# Fitting a minibinder to a VapC toxin

The target, a VapC family toxin from a type II toxin-antitoxin system of Hymenobacter sp., posed a mixed chemical problem. Its site set greasy side chains beside charged ones, so a binder had to cover the former without stranding the latter away from water.

Target sequence: MSGRFLLDTNIIIAFLGREPAVLAHLTQAEYFAISCITAGELRYGAHNSGRVEANPHRIDELLRDAIVLGYDEQTSDLYARCKINLKRKGRPINENDLWIAATAMQHGLTLVSRDNDFAATDNLSLVRW

Starting minibinder, 63 residues: MSEEQEEAYRALIEAFEESDDDDDETFDRMLALFIILMRSGSGRKLARRIARIILAKAERQEQ

Folding the sequences together gives this model.
């Protein structure tokens, strides 16, 4: 199925690990990107990781060619709406996930995540690979 | 992407497909090329070919 995707941290890690399901899904995508929040998580993980072979150099190369989406005033509005909605449901999620969800909503992208915390987010197109 | 770029990428992919003893650096370069080709729009067929080659190589290593 063709689609326009925002990929979270675990999906990028699976891509770098050559996971078959992720590769297959990406070949079918019309468009895919990551948020600048995800880029930061990947860089932090590379510096903090005991996985020496997945070093910062590898992450830098990936990010050079990937589409990385920043955030702006529109993103901040979507972030606030998302945060209030989840608070009212009693299902708060962490700040990084709020910004990732807001980025997906801003650009009309389907978030690809293995994190169940996103499930309560209204108006978020969400798939699990 | 230009026809010259496409031909160069195709040659790299063909060499990768025929190679038997690829290290992680080679796979990482092919994953990077996959991203570049998917972004181009016109390179999607070549990107799919990269993915198929990677998966085929992984199957051989499991045996």
């Amino acid at each position: 199925m063709s689609g326009r995707f925002l990929l979270d941290t675990n999906i990028i890690i699976a891509f770098l690990g050559r996971e078959p399901a992720v590769l297959a899904h990406l070949t079918q995508a019309e468009y895919f990107a990551i948020s600048c929040i995800t880029a930061g998580e990947l860089r932090y993980g590379a510096h903090n990781s005991g996985r020496v072979e997945a070093n910062p150099h590898r992450i830098d190369e990936l990010l050079r060619d990937a589409i990385v989406l920043g955030y702006d005033e529109q993103t901040s509005d979507l972030y606030a709406r998302c945060k209030i909605n989840l608070k009212r449901k009693g299902r708060p999620i962490n700040e990084n996930d709020l910004w990732i969800a807001a980025t997906a909503m801003q650009h009309g992208l389907t978030l690809v995540s293995r994190d169940n915390d996103f499930a309560a987010t209204d108006n978020l197109s969400l798939v699990r690979w | 992407m230009s026809e010259e770029q496409e031909e160069a990428y195709r040659a790299l992919i063909e060499a990768f497909e025929e190679s038997d003893d690829d290290d992680d650096e080679t796979f990482d370069r092919m994953l990077a090329l996959f991203i570049i080709l998917m972004r181009s729009g016109s390179g999607r067929k070549l990107a799919r070919r990269i993915a198929r080659i990677i998966l085929a190589k992984a199957e051989r290593q499991e045996q």

All structures and binding outcomes here were computed, not measured. Each design was made from, and compared with, the best so far, called the template. Swapped residues belong to the binder, and the residues they touch belong to the target.

## Design 1

Asp24 to Asn and Asp28 to Gln neutralized two helix 2 residues that formed salt bridges with the target's Arg18 and Arg58. Predicted binding came out about equal to the template's, and neither swap was kept. Asn24 only grazed Arg18, while Gln28 lay against Arg58 and hydrogen-bonded to the Leu16 backbone, perhaps offsetting the lost bridges.

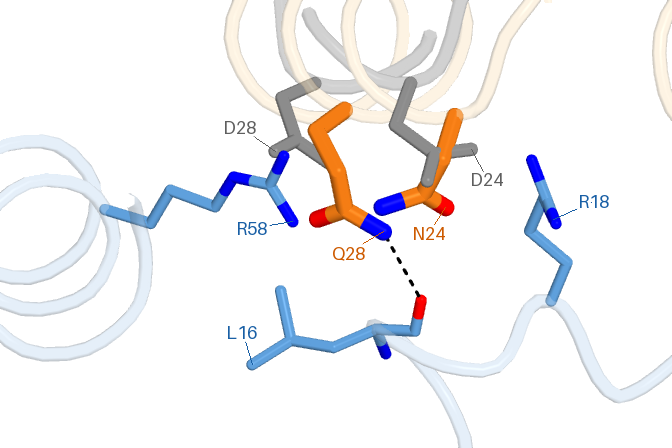
Asp24 to Asn and Asp28 to Gln (old side chains gray, new orange) with target Leu16, Arg18 and Arg58 (blue). Only one of the repeated predictions is pictured each time, with dashes for its possible hydrogen bonds; some don't hold up in repeat predictions, and the text doesn't count them.

## Design 2

Phe27 to Met, Asp28 to Pro and Leu55 to Phe changed residues touching, respectively, Arg18, Arg58, and Pro20 with Leu23. In this variant, the modeled interaction was weakened. Those contacts survived, but the salt bridges from positions 24 and 28 vanished. Proline may also have strained helix 2.

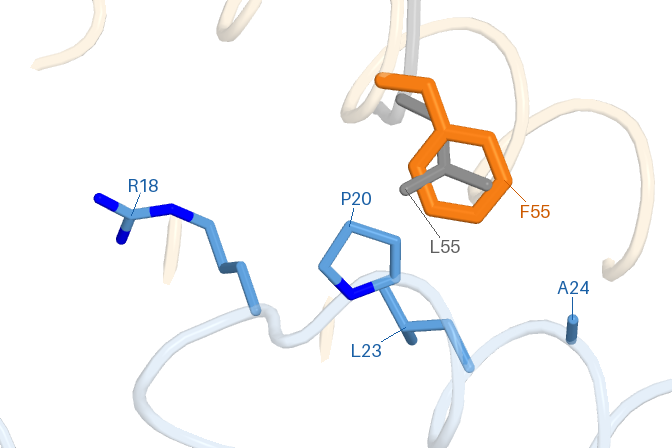
Leu55 to Phe with target Pro20 and Leu23.

## Design 3

Phe27 to Met and Asp28 to Pro returned with Ala51 to Glu, in helix 3, where alanine had brushed Leu23 and Thr27. The binder was predicted to hold the target far less firmly, and no reliable arrangement emerged. A carboxylate in a tight space may have compounded the proline's cost.

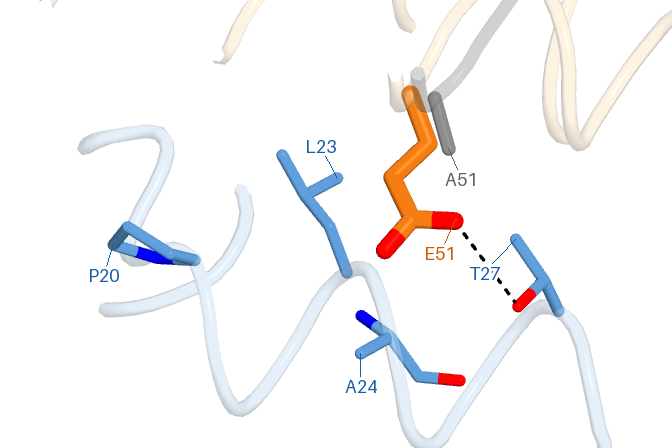
Ala51 to Glu with target Leu23 and Thr27.

## Design 4

Phe27 to Glu replaced a ring resting on Arg18, and Arg48 to Leu removed a hydrogen bond to the Thr27 backbone. Once both were introduced, the computed interaction weakened. Glu27 gained a salt bridge to Arg18 and Leu48 still touched Thr27, but the new charge pairing apparently did not repay what was removed.

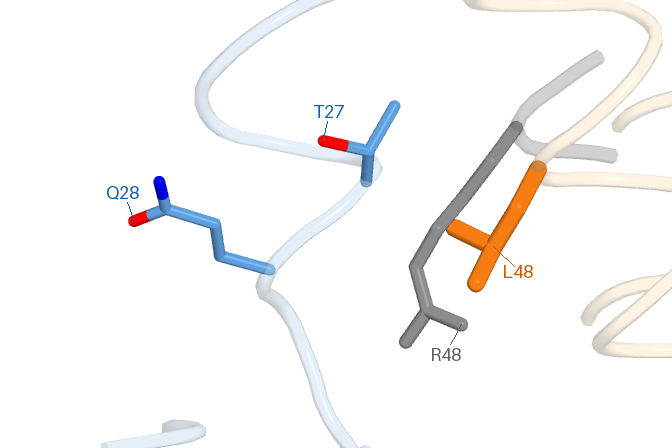
Arg48 to Leu with target Thr27 and Gln28.

## Design 5

Ile54 to Met and Leu55 to Asp altered helix 3 where it covered Arg18, Pro20 and Leu23. Predicted binding came out far weaker, with no trustworthy placement. Pressing aspartate onto a nonpolar patch was a likely cause.

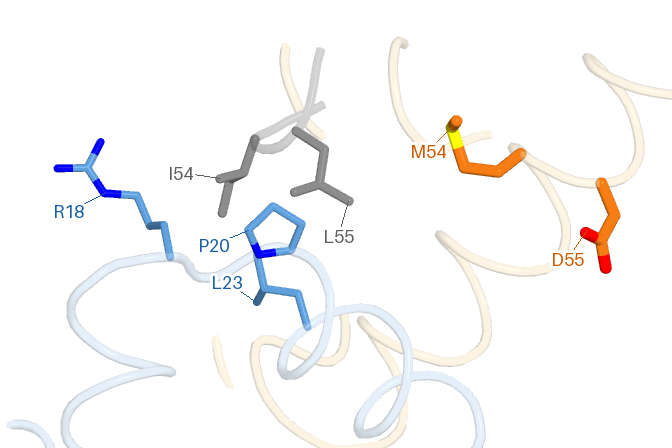
Ile54 to Met and Leu55 to Asp, overlaid on the template's pose, with target Arg18, Pro20 and Leu23.

## Design 6

Ile36 to Glu changed a neighbor of Asp65, while Arg39 to Met and Arg44 to Gln replaced hydrogen-bond donors to the backbone at Asp65 and at Ala29 and Glu30. In this variant, the predicted interaction was weakened. Those bonds disappeared, and Glu36 probably repelled Asp65, although Met39 nestled against Phe32 and Ile67.

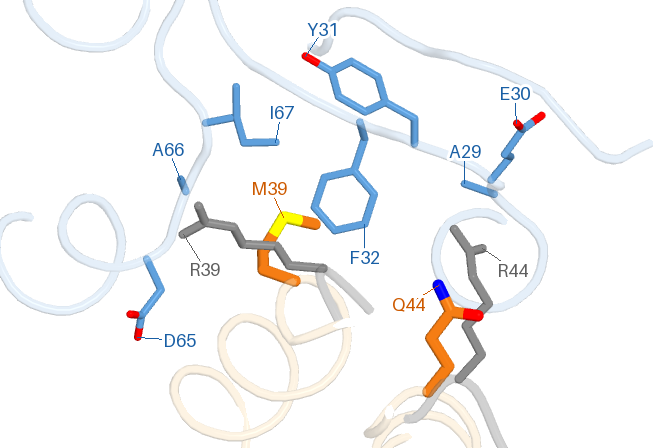
Arg39 to Met and Arg44 to Gln with target Glu30, Phe32, Asp65 and Ile67.

## Design 7

Asp28 to Glu lengthened the acid paired with Arg58. In the model, the binder held the target about as firmly, and the template stayed. The salt bridge persisted, suggesting that the flexible arginine accommodated either length.

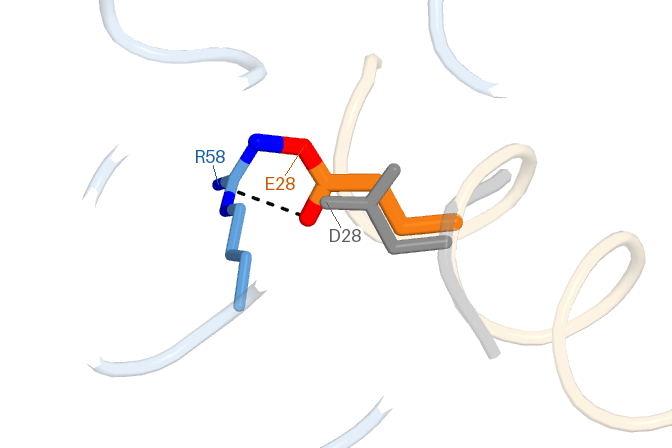
Asp28 to Glu with target Arg58.

## Design 8

Phe34 to Gln removed a ring seated among Phe15, Leu26, Thr27 and Phe32, and Ile54 to Val trimmed a contact with Arg18 and Leu23. Once these were introduced, the modeled interaction weakened. The binder shifted, Gln34 scarcely reached Phe32, and Val54 kept only Leu23. Lost hydrophobic burial was the likely cost.

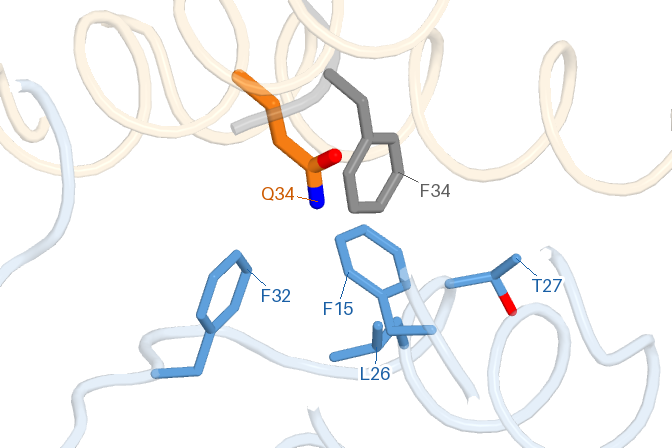
Phe34 to Gln with target Phe15, Leu26 and Phe32.

## Design 9

Phe27 to Trp and Leu31 to Phe enlarged residues touching Arg18 and, for Leu31, also Phe15 and Leu16. Arg48 to Thr shortened a partner of Thr27. Predicted binding came out far weaker. Both rings kept the old partners, while Thr48 nearly lost Thr27. The contacts did not explain so large a drop.

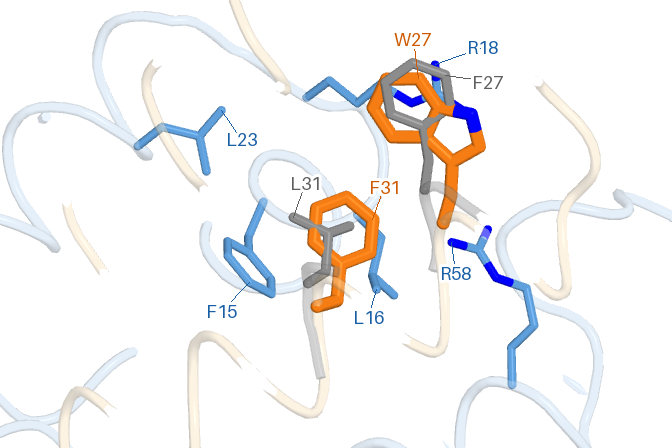
Leu31 to Phe and Phe27 to Trp with target Phe15, Leu16 and Arg18.

## Design 10

Phe34 to Leu and Ile35 to Phe reshaped the pair covering Phe15, and Leu55 to Glu charged the residue over Pro20 and Leu23. In this variant, the computed interaction was weakened. Leu34 and Phe35 met Phe32 but missed Phe15, and Glu55 turned to Ala24 and Thr27, probably leaving nonpolar surface poorly covered.

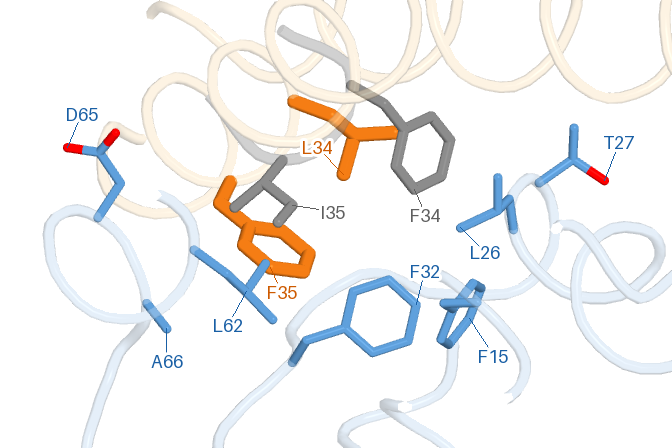
Phe34 to Leu and Ile35 to Phe with target Phe15, Phe32 and Leu62.

## Design 11

Met38 to Asp replaced a contact with Thr27 and Phe32, and Arg39 to Gln one with Asp65 and Ile67. The binder was expected to hold the target far less firmly and could not be placed with confidence. Burying an acid against Phe32 may have been costly.

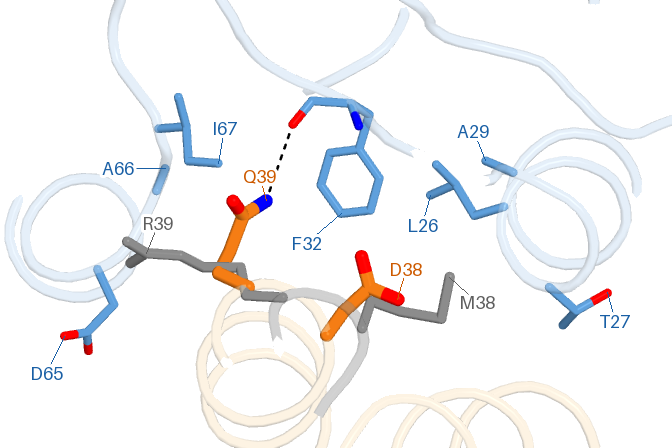
Met38 to Asp and Arg39 to Gln with target Thr27, Phe32, Asp65 and Ile67.

## Design 12

Ala58 to Val enlarged a helix 3 residue with no consistent target contact. Once it was introduced, the predicted interaction strengthened, and this design became the template. Val58 leaned on Arg18, so the gain plausibly came from extra packing at the interface's edge.

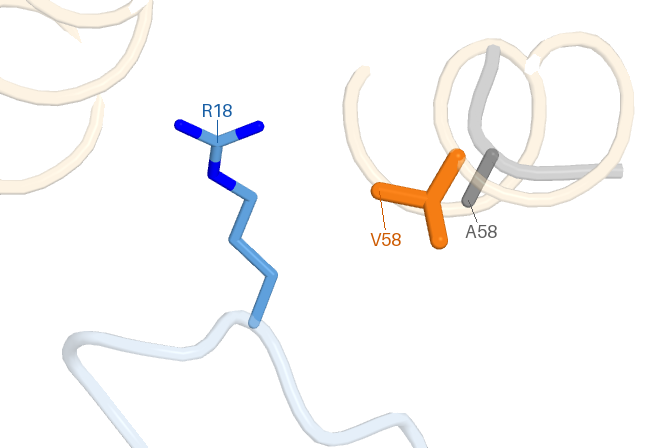
Ala58 to Val with target Arg18.

## Design 13

Asp24 to Trp and Val58 to Asp changed two partners of Arg18, while Ile35 to Gly removed a side chain touching Phe15 and Asp65. Computed binding came out far weaker, without a dependable pose. Glycine may have both opened a cavity and loosened the helix.

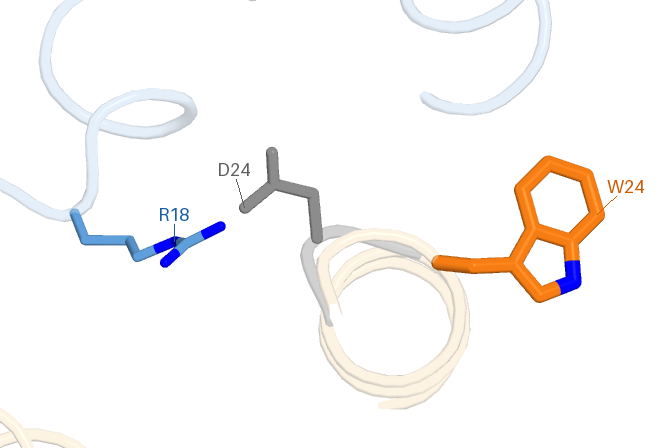
Asp24 to Trp, overlaid on the template's pose, with target Arg18.

## Design 14

Leu31 to Phe and Leu55 to Phe put rings where leucines had met Phe15 and Leu16, and Pro20 and Leu23. In this variant, the modeled interaction was greatly weakened. Phe31 reached Leu26 and Phe32, the binder's Phe34 and Ile35 lost Phe15, and Phe55 made only glancing contact. The ring at 31 seemingly crowded out its neighbors.

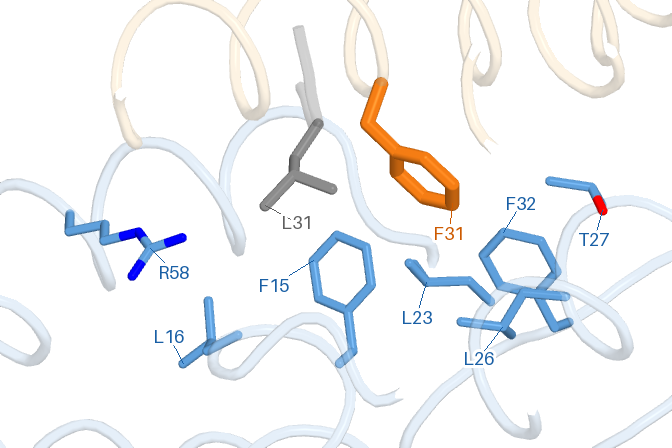
Leu31 to Phe with target Phe15, Leu26 and Phe32.

## Design 15

Leu31 to Ile moved a branch beside Phe15 and Leu16, and Ile36 to Arg changed a residue resting on Asp65. The binder was predicted to hold the target more firmly, and both swaps entered the template. Ile31 kept its partners, while Arg36 formed a salt bridge with Asp65. Charge pairing may have helped, consistent with the setback in design 6, though neither swap was tested alone.

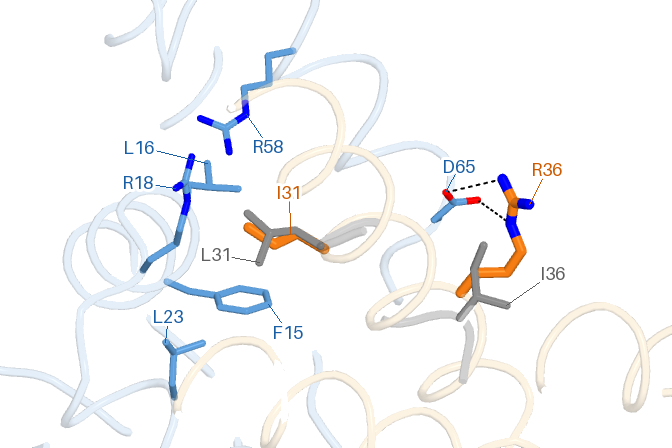
Leu31 to Ile and Ile36 to Arg with target Phe15, Leu16 and Asp65.

## Design 16

Asp24 to Tyr removed a bridge to Arg18, Ala32 to Asn enlarged a residue grazing Asp65, and Arg39 to Tyr replaced a donor to the Arg64 and Asp65 backbone. Once these were introduced, the computed interaction weakened sharply. Tyr24 rested on Arg18, Asn32 hardly engaged, and Tyr39 bonded to the Phe32 backbone instead. The binder's Ile31, Ile35 and Met38 each lost a contact, suggesting a disturbed central fit.

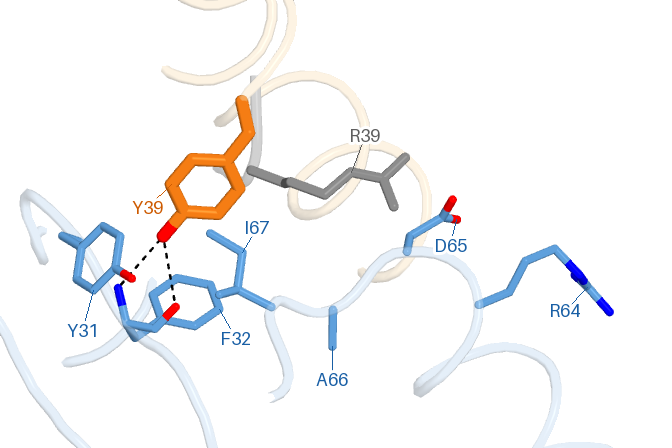
Arg39 to Tyr with target Tyr31, Phe32 and Ile67.

## Design 17

Asp28 to Lys reversed the charge facing Arg58, Arg48 to Gly removed contacts from Thr27 to Ala29, and Leu55 to Gln made the cover over Pro20, Leu23 and Ala24 polar. Predicted binding came out far weaker, with no credible placement. Repulsion and lost packing could both have contributed.

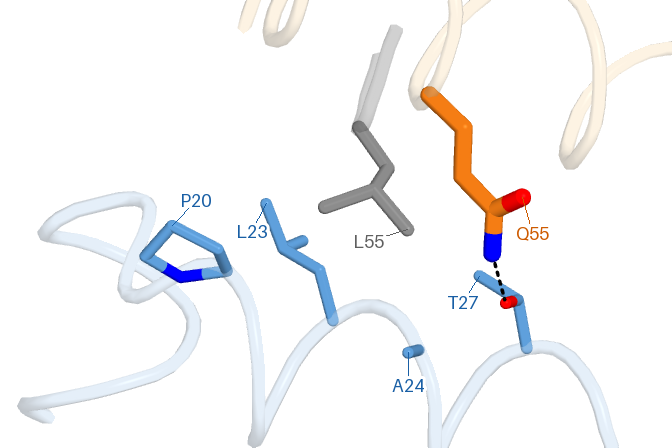
Leu55 to Gln with target Pro20, Leu23 and Ala24.

## Design 18

Ile31 to Gln changed a contact with Phe15 and Leu16, Ala32 to Arg extended a residue near Asp65, and Arg48 to Gln altered a donor to the Gln28 and Ala29 backbone. In this variant, the predicted interaction was strengthened, and all three were kept. Gln31 hydrogen-bonded to Arg18 and the Phe15 backbone, Arg32 formed a salt bridge with Glu61, and Gln48 retained the Ala29 bond. The added polar pairings probably helped, but no swap could be credited alone.

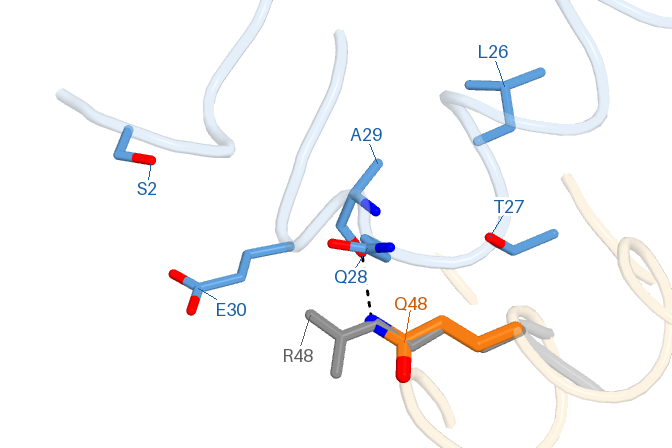
Arg48 to Gln with target Thr27, Gln28 and Ala29.

## What the predictions favor

Design 18 was the best overall, predicted to bind far more strongly than the start. It carried Gln31, Arg32, Arg36, Gln48 and Val58.

Final sequence: MSEEQEEAYRALIEAFEESDDDDDETFDRMQRLFIRLMRSGSGRKLAQRIARIILAKVERQEQ

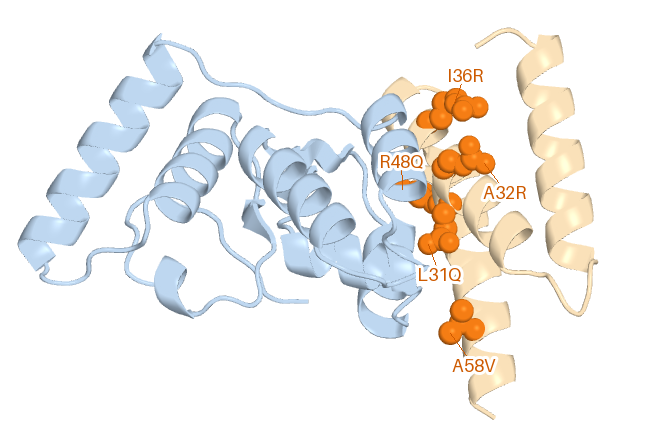
The final complex, with the target pale blue, the binder pale orange and side chains changed from the start as orange spheres.

Most swaps came in groups, so preferences at single positions are largely inferences. The predictions favor a nonpolar center, with the binder's Phe34, Ile35 and Met38 covering the target's Phe15, Leu26, Phe32 and Leu62. In helix 3, they favor a small Ala51 and aliphatic Ile54, Leu55 and Val58 along the target helix bearing Pro20 and Leu23.

Around that center, they favor matched polar groups: arginines at binder positions 32 and 36 facing Glu61 and Asp65, donors to the target backbone at 39 and 48, and acids or amides at 24 and 28 near Arg18 and Arg58. Position 31 suits a medium-sized side chain, including a hydrogen-bonding glutamine. They disfavor phenylalanine at 31, aromatic or polar residues at 55, acids against nonpolar patches, like charges face to face, and proline or glycine within the binding helices.